Side-chain preferences of a minibinder against a GDSL-like lipase

The starting design is a 66-residue minibinder that lays two helices across a mostly helical face of its target, a GDSL-like lipase acylhydrolase from Lactobacillaceae. Every structure and outcome described here is computed rather than measured.

Target sequence: MAKIILFGDSILGGFTDGQMTNKVTNQLRQAFPTDKIINNSMAGATTEQALANVNKRVIREHPTVVVVNFGVNDAGLALAMSAGRYNNNLNMLVEKIGAKKVILISPSFTNWRVDRDQSWTRILQFELVTEHVAKHYQLPFLDLAALMQQQQNPLTLLQSDGVHLNNQGIKLLVDHLIPLIRTKLTTKE

Starting binder sequence: MKIFTIIKEFFRKMYELFDEIVEEYGGGDDDDDDDGMEDFIDYLQRMMDASEDDIEEALDEEEEEQ

Predicted structure:
């Protein structure tokens, strides 16, 4: 029996119709019925909130695997967090959790024509920084933005706000996350 | 989107080059590596931001074709 922590923002939290949901968590529980899955994601969180909360929400839980997904809020134009600062925050987060436990997910694709705060250039740059961190620490990595863009019409994966995943987007995320978790659980470390 | 693919490959190559330089000349043993990488990433961000309008126009044209 492993303990799997989901640690992210509203994307990993399955945010729908104004609230965090169990949509992501329940699909993972169906795939891992003998393991404990805890979603400690925080709506609206950046990597700065992640660092402030990682002890309580991750480390004190003594998890086997931690799925980390931030960046959409970090990339916001109004916040103006630099891509370099995001890189450093992710590095610190991975080191505090322990790289052997981490599965890293990039920021999701967003419809920049609907939500201009989530600009395409910032989402792309933060996606690339997330990929760089994953390569640096040799982490299992899900490039969620790229995965969504590879679909015939990525906009069909988003709610009307242009940011949050609908049921199809959540299924896409979970289906590609499952094999990364399964591999992590079967690899002796 | 084909344009995103081209941009991603450019950035990936720039990150790989910087990592190689740091490994060969930085030794990977102090705070200078962290400071250097942050500044490099911020430099690439500024280059991309300067090109944002032209690239967005090309993205709109790509979308209209398909």
């Amino acid at each position: 029996m492993a303990k799997i922590i989901l640690f992210g923002d509203s994307i990993l939290g399955g945010f729908t119709d104004g609230q965090m949901t169990n949509k992501v968590t329940n699909q993972l529980r169906q795939a891992f019925p003998t393991d404990k899955i805890i979603n400690n994601s925080m709506a609206g969180a950046t990597t700065e909130q992640a660092l402030a909360n990682v002890n309580k929400r991750v480390i004190r839980e003594h998890p086997t695997v931690v799925v980390v997904n931030f960046g959409v809020n970090d990339a916001g134009l109004a916040l103006a967090m630099s891509a370099g600062r995001y890189n450093n925050n992710l590095n610190m987060l991975v080191e505090k959790i322990g790289a052997k436990k981490v599965i890293l997910i990039s920021p999701s694709f967003t419809n920049w024509r609907v939500d201009r705060d989530q600009s395409w250039t910032r989402i792309l740059q933060f996606e690339l920084v997330t990929e760089h961190v994953a390569k640096h620490y040799q982490l299992p990595f899900l490039d969620l933005a790229a995965l969504m863009q590879q679909q015939q019409n990525p906009l069909t994966l988003l709610q009307s706000d242009g940011v949050h995943l609908n049921n199809q987007g959540i299924k896409l995320l979970v289906d590609h996350l499952i094999p990364l978790i399964r591999t992590k659980l079967t690899t002796k470390e | 989107m084909k344009i995103f693919t081209i941009i991603k490959e450019f950035f990936r190559k720039m990150y790989e080059l910087f990592d190689e330089i740091v490994e060969e000349y930085g030794g990977g043993d102090d705070d200078d590596d962290d400071d250097g990488m942050e500044d490099f990433i911020d430099y690439l961000q500024r280059m991309m931001d300067a090109s944002e309008d032209d690239i967005e126009e090309a993205l709109d044209e790509e979308e209209e074709e398909q």

On the binder's first helix, F4, I7, F11 and Y15 cover a largely hydrophobic strip formed by target W112, W120, L124, L128 and H132, while K8 and R12 pair with target E127 and E131. The second helix runs from target H132 and G84, past Q125 and W120, to R113, which pairs with binder D60 and E63. Each mutant is made from, and compared with, the best design so far, called the incumbent.

The first mutant, M48->L, seems in the prediction to favor complex formation relative to the starting design. Midway along the second helix, methionine lies against target Q125, whereas leucine reaches W120 and T121, and binder Y15 gains a hydrogen bond to target Q125. A branched, less flexible hydrophobic side chain probably fits better beside the indole ring. The edit is carried forward.

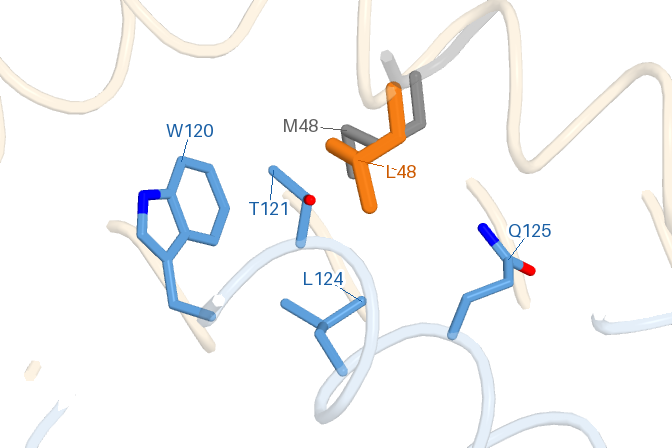
M48->L beside target W120, T121, L124 and Q125, with the old side chain gray, the new one orange and target residues blue. In every panel, a dashed line is a polar contact in that particular model; a bond that most other predictions lack is treated as absent in the text.

Predicted binding by the E52->I mutant trails that of the incumbent by a wide margin. One turn further along the helix, glutamate rests on both target W120 and T121, but isoleucine keeps only T121. The longer side chain may be needed to reach the tryptophan, which added hydrophobicity alone does not achieve.

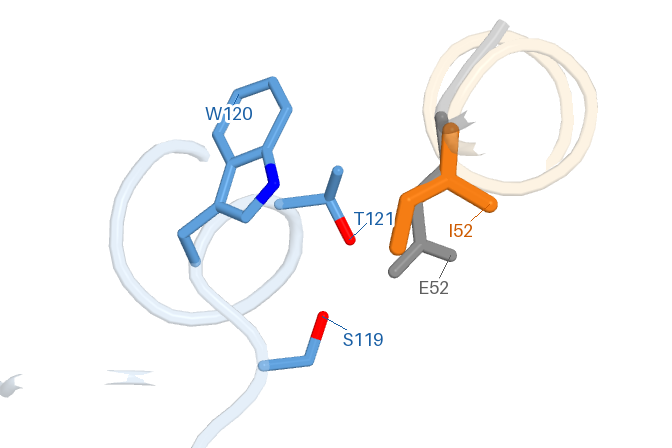
E52->I with target S119, W120 and T121.

The binder bearing F11->W/R12->Q/E38->R/D60->S greatly underperforms the incumbent in the prediction and finds no reliable placement. The edits remove the salt bridges to target E131 and R113 and put bulkier residues against target L128 and G84. Their separate costs cannot be told apart.

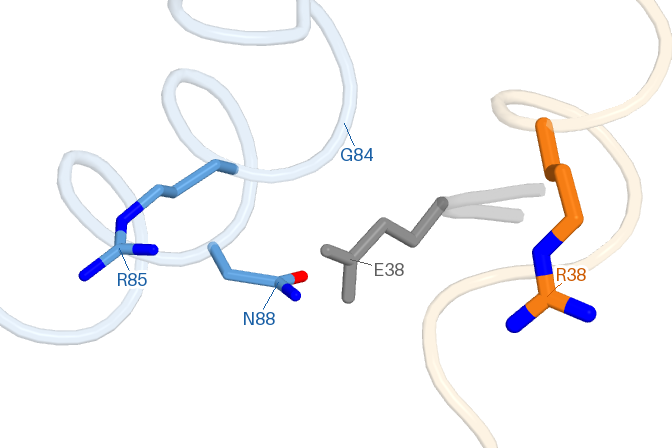
E38->R with target G84, R85 and N88.

With M1->T/F4->T/F11->K/D42->Q in place, the binder is expected to hold the target far more loosely, and its position becomes uncertain. In the incumbent, M1, F4 and F11 cover target F109, W112, W120 and L128, while D42 hydrogen-bonds to S82 and the G84 backbone. Polar or charged replacements along the first helix are plausibly poor partners for that hydrophobic surface.

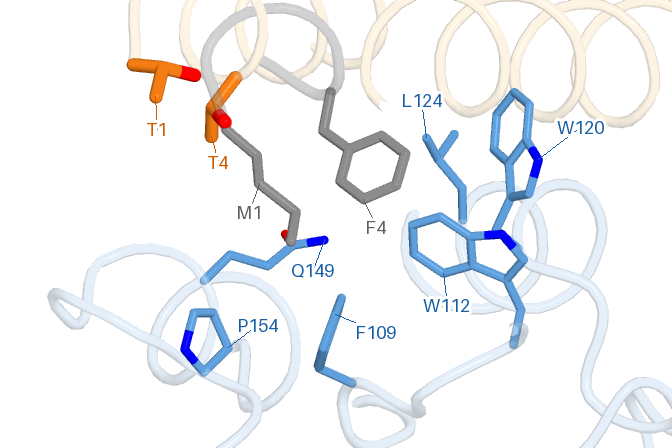
F4->T and M1->T laid onto the earlier design's pose, near target F109, W112 and W120.

Under I7->V/M37->A/E56->L/L59->I, modelled binding is much worse. Binder residue 7 loses target L124, residue 37 loses H132 and residue 59 loses W112. Leucine at 56 touches both target tryptophans but gives up the salt bridge to R116. The new hydrophobic contact apparently cannot offset these combined losses.

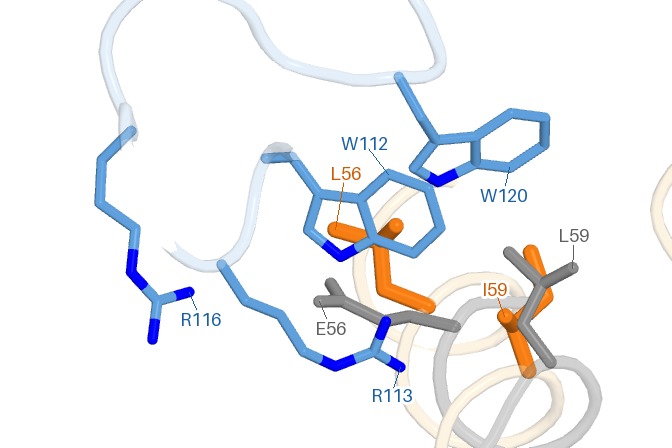
E56->L and L59->I with target W112, R113, R116 and W120.

Relative to the incumbent, F4->L/I7->L/F11->Q/E52->G is predicted to disfavor complex formation strongly, leaving no dependable pose. All the replaced residues lay along target W112, W120, T121, L124 and L128. The leucines preserve hydrophobic character, but glutamine makes position 11 polar, and glycine removes a contact while tending to destabilize a helix.

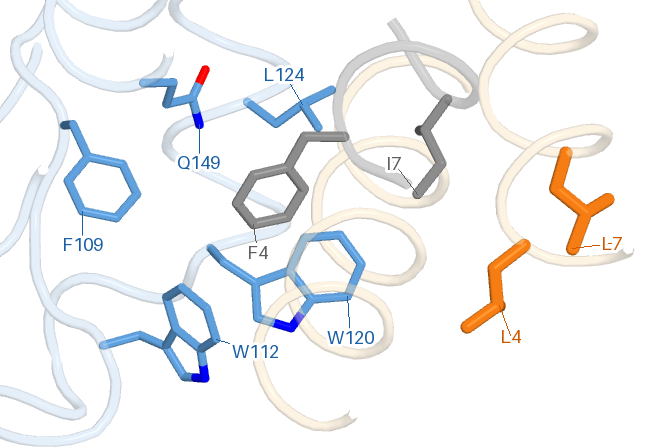
F4->L and I7->L laid onto the earlier design's pose, near target W112, W120 and L124.

Computed binding by the F4->Y/F11->S/E38->S/D60->A mutant falls far short of the incumbent's. Tyrosine leaves the target tryptophans to hydrogen-bond with E127 and Q149, and binder K8 loses its hydrogen bond to target Q149. Serine at 11 only grazes target L128, and alanine at 60 cannot pair with R113. Serine at 38 gains hydrogen bonds to target G84, N87 and N88, but these seem poor compensation for the lost hydrophobic and ionic contacts.

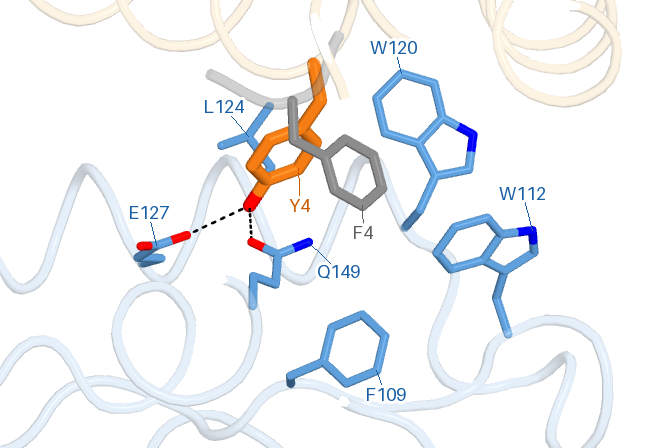
F4->Y with target W112, W120, E127 and Q149.

The binder bearing F4->L/I7->V/D19->S/E38->N is predicted to outperform the incumbent. Leucine keeps the contacts of F4 with target W112 and W120, and asparagine stays against G84 while adding a hydrogen bond to N87. Valine at 7 and serine at 19 largely withdraw from target L124 and H132, respectively. Elsewhere, binder L48 reaches target L124, Y15 reaches V129 and D42 bonds to the A83 backbone, though binder F11 eases away from target L128. The smaller side chains may let the helices settle differently, but this mutant alone cannot apportion the credit. All four edits are carried forward.

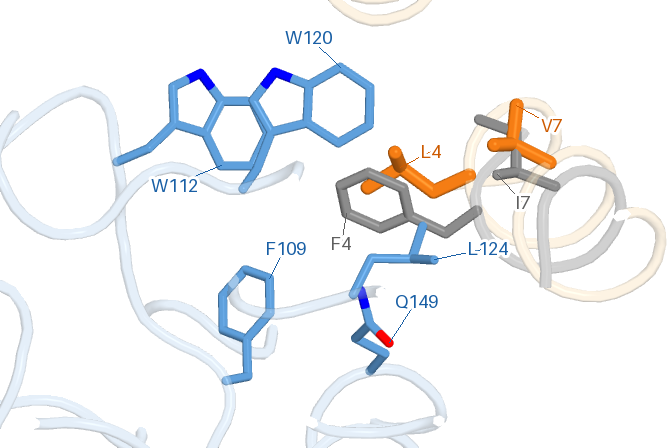
F4->L and I7->V with target W112, W120 and L124.

With the reversion S19->D, the binder is expected to bind more loosely. Aspartate restores the hydrogen bond to target H132, which serine scarcely reaches. However, binder D42 and Q45 lose their bonds to the backbone of target A83 and T121, and Q45 turns toward A83 instead. Serine therefore appears to contribute to the preceding gain, perhaps by letting the second helix sit more favorably.

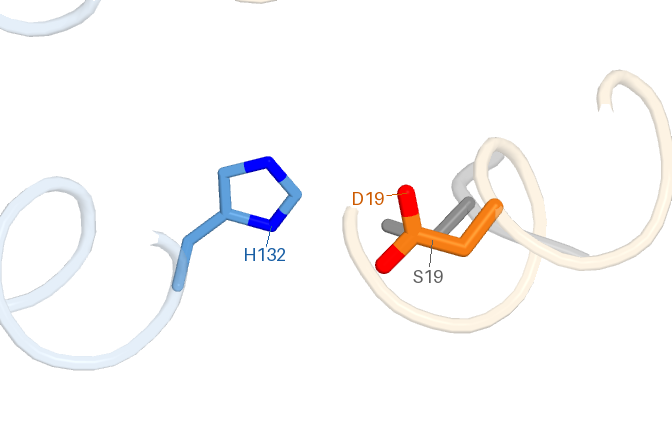
S19->D with target H132.

Under M37->E, predicted binding is worse. Near the start of the second helix, methionine lies against target H132, while glutamate hydrogen-bonds to H132 and N87. Binder I41 loses target V129, and D42 and Q45 shift as in the previous mutant. The new bonds may not repay the cost of stripping water from a carboxylate.

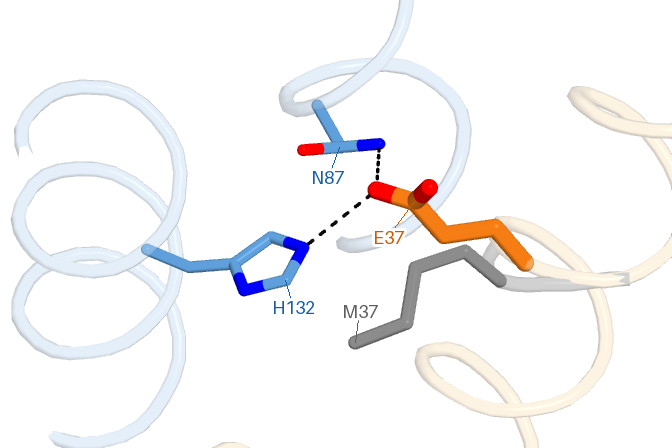
M37->E with target N87 and H132.

The combination F11->I/D49->K/E52->G/E56->K seems to disfavor complex formation sharply, and the prediction settles on no clear arrangement. Besides changing position 11, it replaces the acidic residues that meet target T121 and W120. Lysines may be unwelcome on a face that carries target R113, R116 and R122, although the glycine or isoleucine could also be responsible.

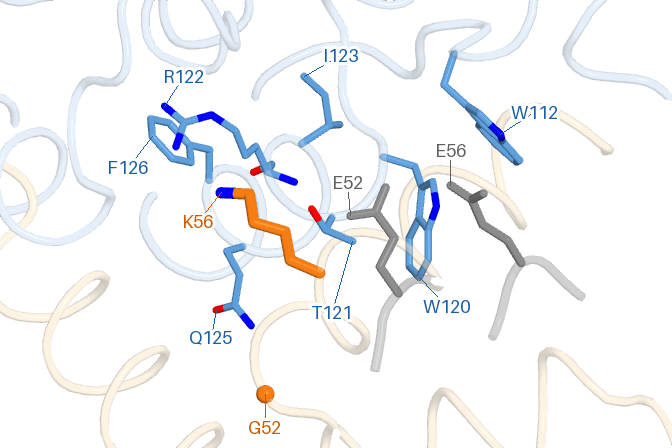
E52->G and E56->K laid onto the earlier design's pose, near target W120, T121 and R122.

Modelled binding by the D34->R mutant resembles that of the incumbent. Aspartate has no lasting contact with the target, whereas arginine reaches N91 and forms a salt bridge with E95. An exposed ion pair at the rim often yields little, and binder K8 and Q45 also lose hydrogen bonds to target Q149 and T121. The edit is not kept.

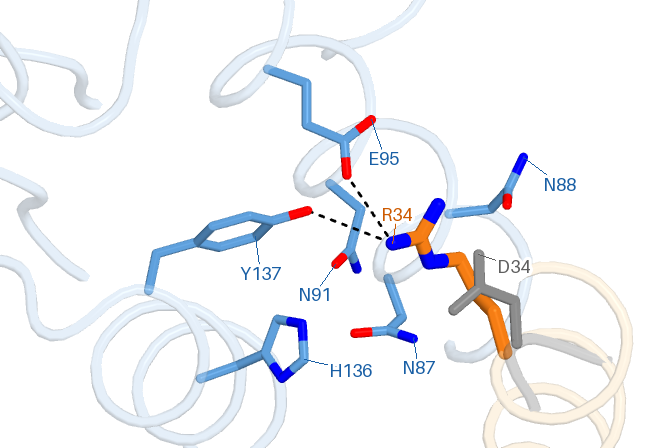
D34->R with target N87, N91 and E95.

The binder bearing F11->V/D49->Q/I55->L/E56->F underperforms the incumbent in the prediction. Valine contacts target L124 and L128, leucine keeps W120, and phenylalanine meets both W112 and W120. Yet the hydrogen bonds from binder D49 to target T121, E56 to W120, K8 to Q149 and Y15 to Q125 disappear. The added hydrophobic contact does not seem to replace this polar network.

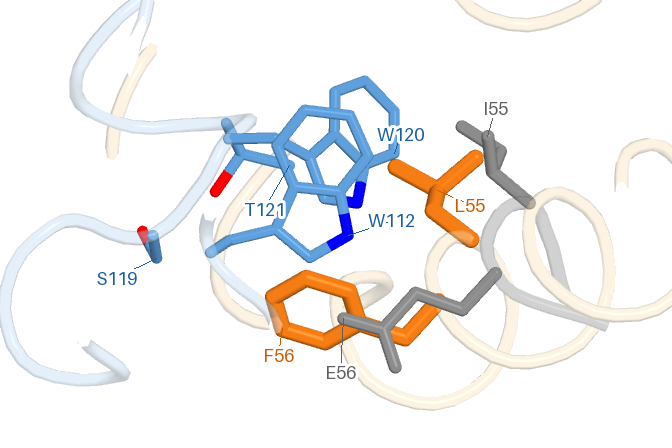
E56->F and I55->L with target W112, W120 and T121.

With D49->F/E52->Q/E56->L/D60->S, the binder is expected to bind far more loosely. Phenylalanine and serine make no sustained target contact, forfeiting the hydrogen bond to T121 and a salt bridge to R113. Glutamine bonds to target T121 but leaves W120, and leucine touches W120 without glutamate's hydrogen bond. Removing so much negative charge probably also weakens attraction to the target's nearby arginines.

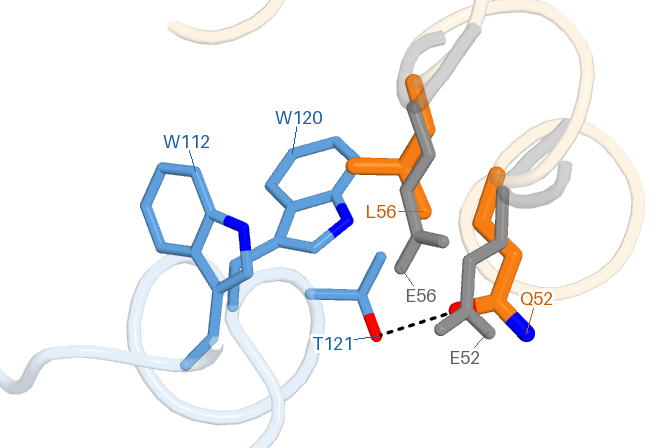
E52->Q and E56->L with target W112, W120 and T121.

Under D42->N, predicted binding is essentially unaffected. Asparagine loses the hydrogen bond to target S82 but retains those to the backbone of A83 and G84. This suggests that neither the charge nor the serine contact is essential here. The incumbent keeps its aspartate.

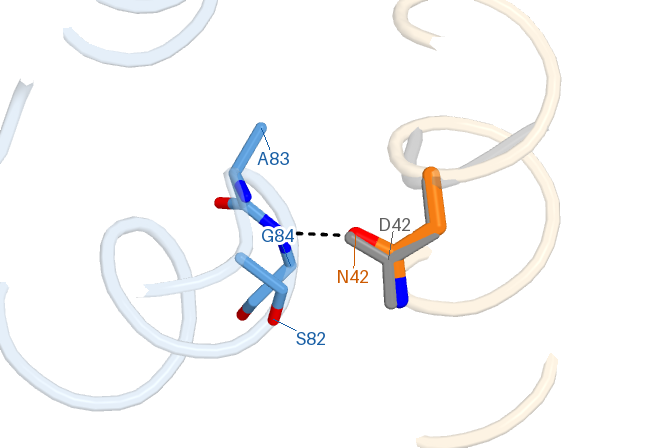
D42->N with target S82, A83 and G84.

Relative to the incumbent, L48->A is predicted to disfavor complex formation. Leucine fills the space among target W120, T121, L124 and Q125, whereas alanine touches only Q125. Methionine likewise met only Q125 and fared worse than leucine, so the position appears to reward a shape that reaches the whole hollow.

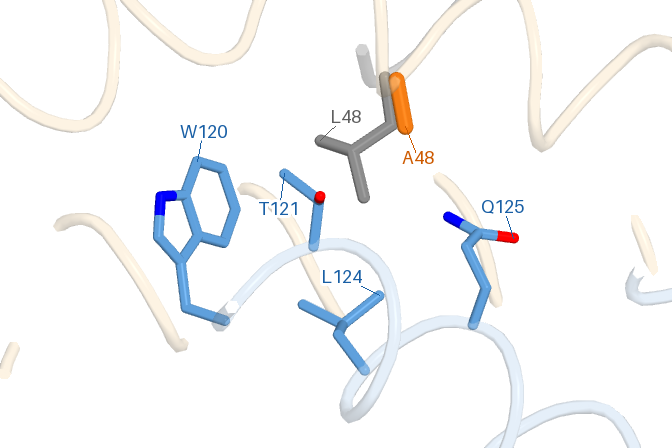
L48->A with target W120, T121, L124 and Q125.

Computed binding by the Q45->E mutant lags far behind that of the incumbent. Glutamine hydrogen-bonds to the backbone of target T121 and lies against R122 and Q125. Glutamate forms a salt bridge with R122 but bonds to the A83 backbone in place of T121, while binder D49 loses target T121 and L48 loses L124. A likely reason is that the amide can donate a hydrogen bond to a backbone carbonyl, which a carboxylate cannot.

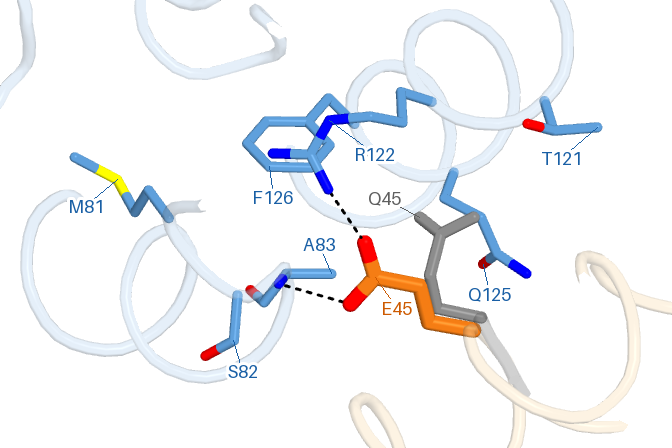
Q45->E with target A83, T121, R122 and Q125.

The binder bearing F11->Q performs far below the incumbent in the prediction, with no trustworthy docking position. Since phenylalanine only brushes target Q125 and L128, direct contacts do not explain the result. The ring may instead support the core between the binder's helices, which would fit the poorer showing of every mutant that replaces it.

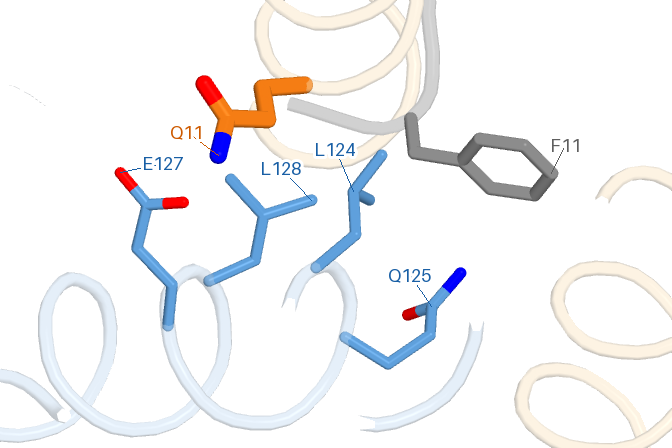
F11->Q laid onto the earlier design's pose, near target L124, Q125 and L128.

The best design overall is F4->L/I7->V/D19->S/E38->N/M48->L. It is predicted to bind far better than the starting design, and its interface is modelled with confidence.

Final binder sequence: MKILTIVKEFFRKMYELFSEIVEEYGGGDDDDDDDGMNDFIDYLQRMLDASEDDIEEALDEEEEEQ

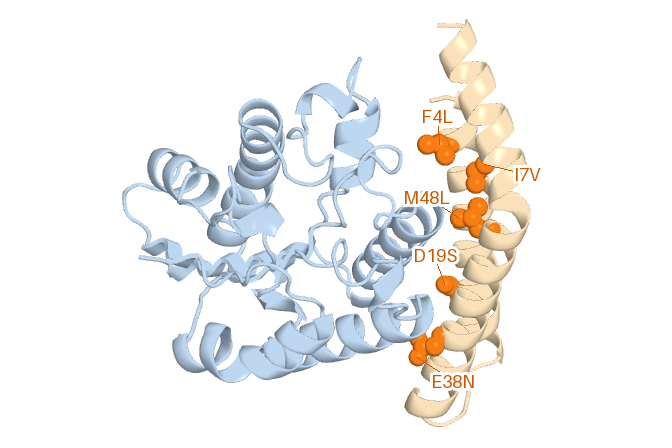
The final complex, with the target pale blue, the binder pale orange and side chains that differ from the start as orange spheres.

The predictions favor a binder that covers target W112, W120, L124 and L128 with well-fitted hydrophobic side chains. Single edits most clearly support leucine at binder position 48 and phenylalanine at 11, along with a neutral amide at 45, glutamate at 52, methionine over glutamate at 37 and serine over aspartate at 19. Binder L4, Y15, I41, I55 and L59 complete the hydrophobic surface, and N38 and either aspartate or asparagine at 42 meet target A83, G84 and N87, though most of these residues are not tested alone.

Around this center, the favored design pairs binder K8 and R12 with target E127 and E131, and keeps acidic residues at 49, 56, 60 and 63 facing target T121, W120 and R113. The predictions argue against polar residues at 11, shrinking 48, stripping the acidic stretch of the second helix, and adding a hydrogen bond or salt bridge at the expense of the central fit.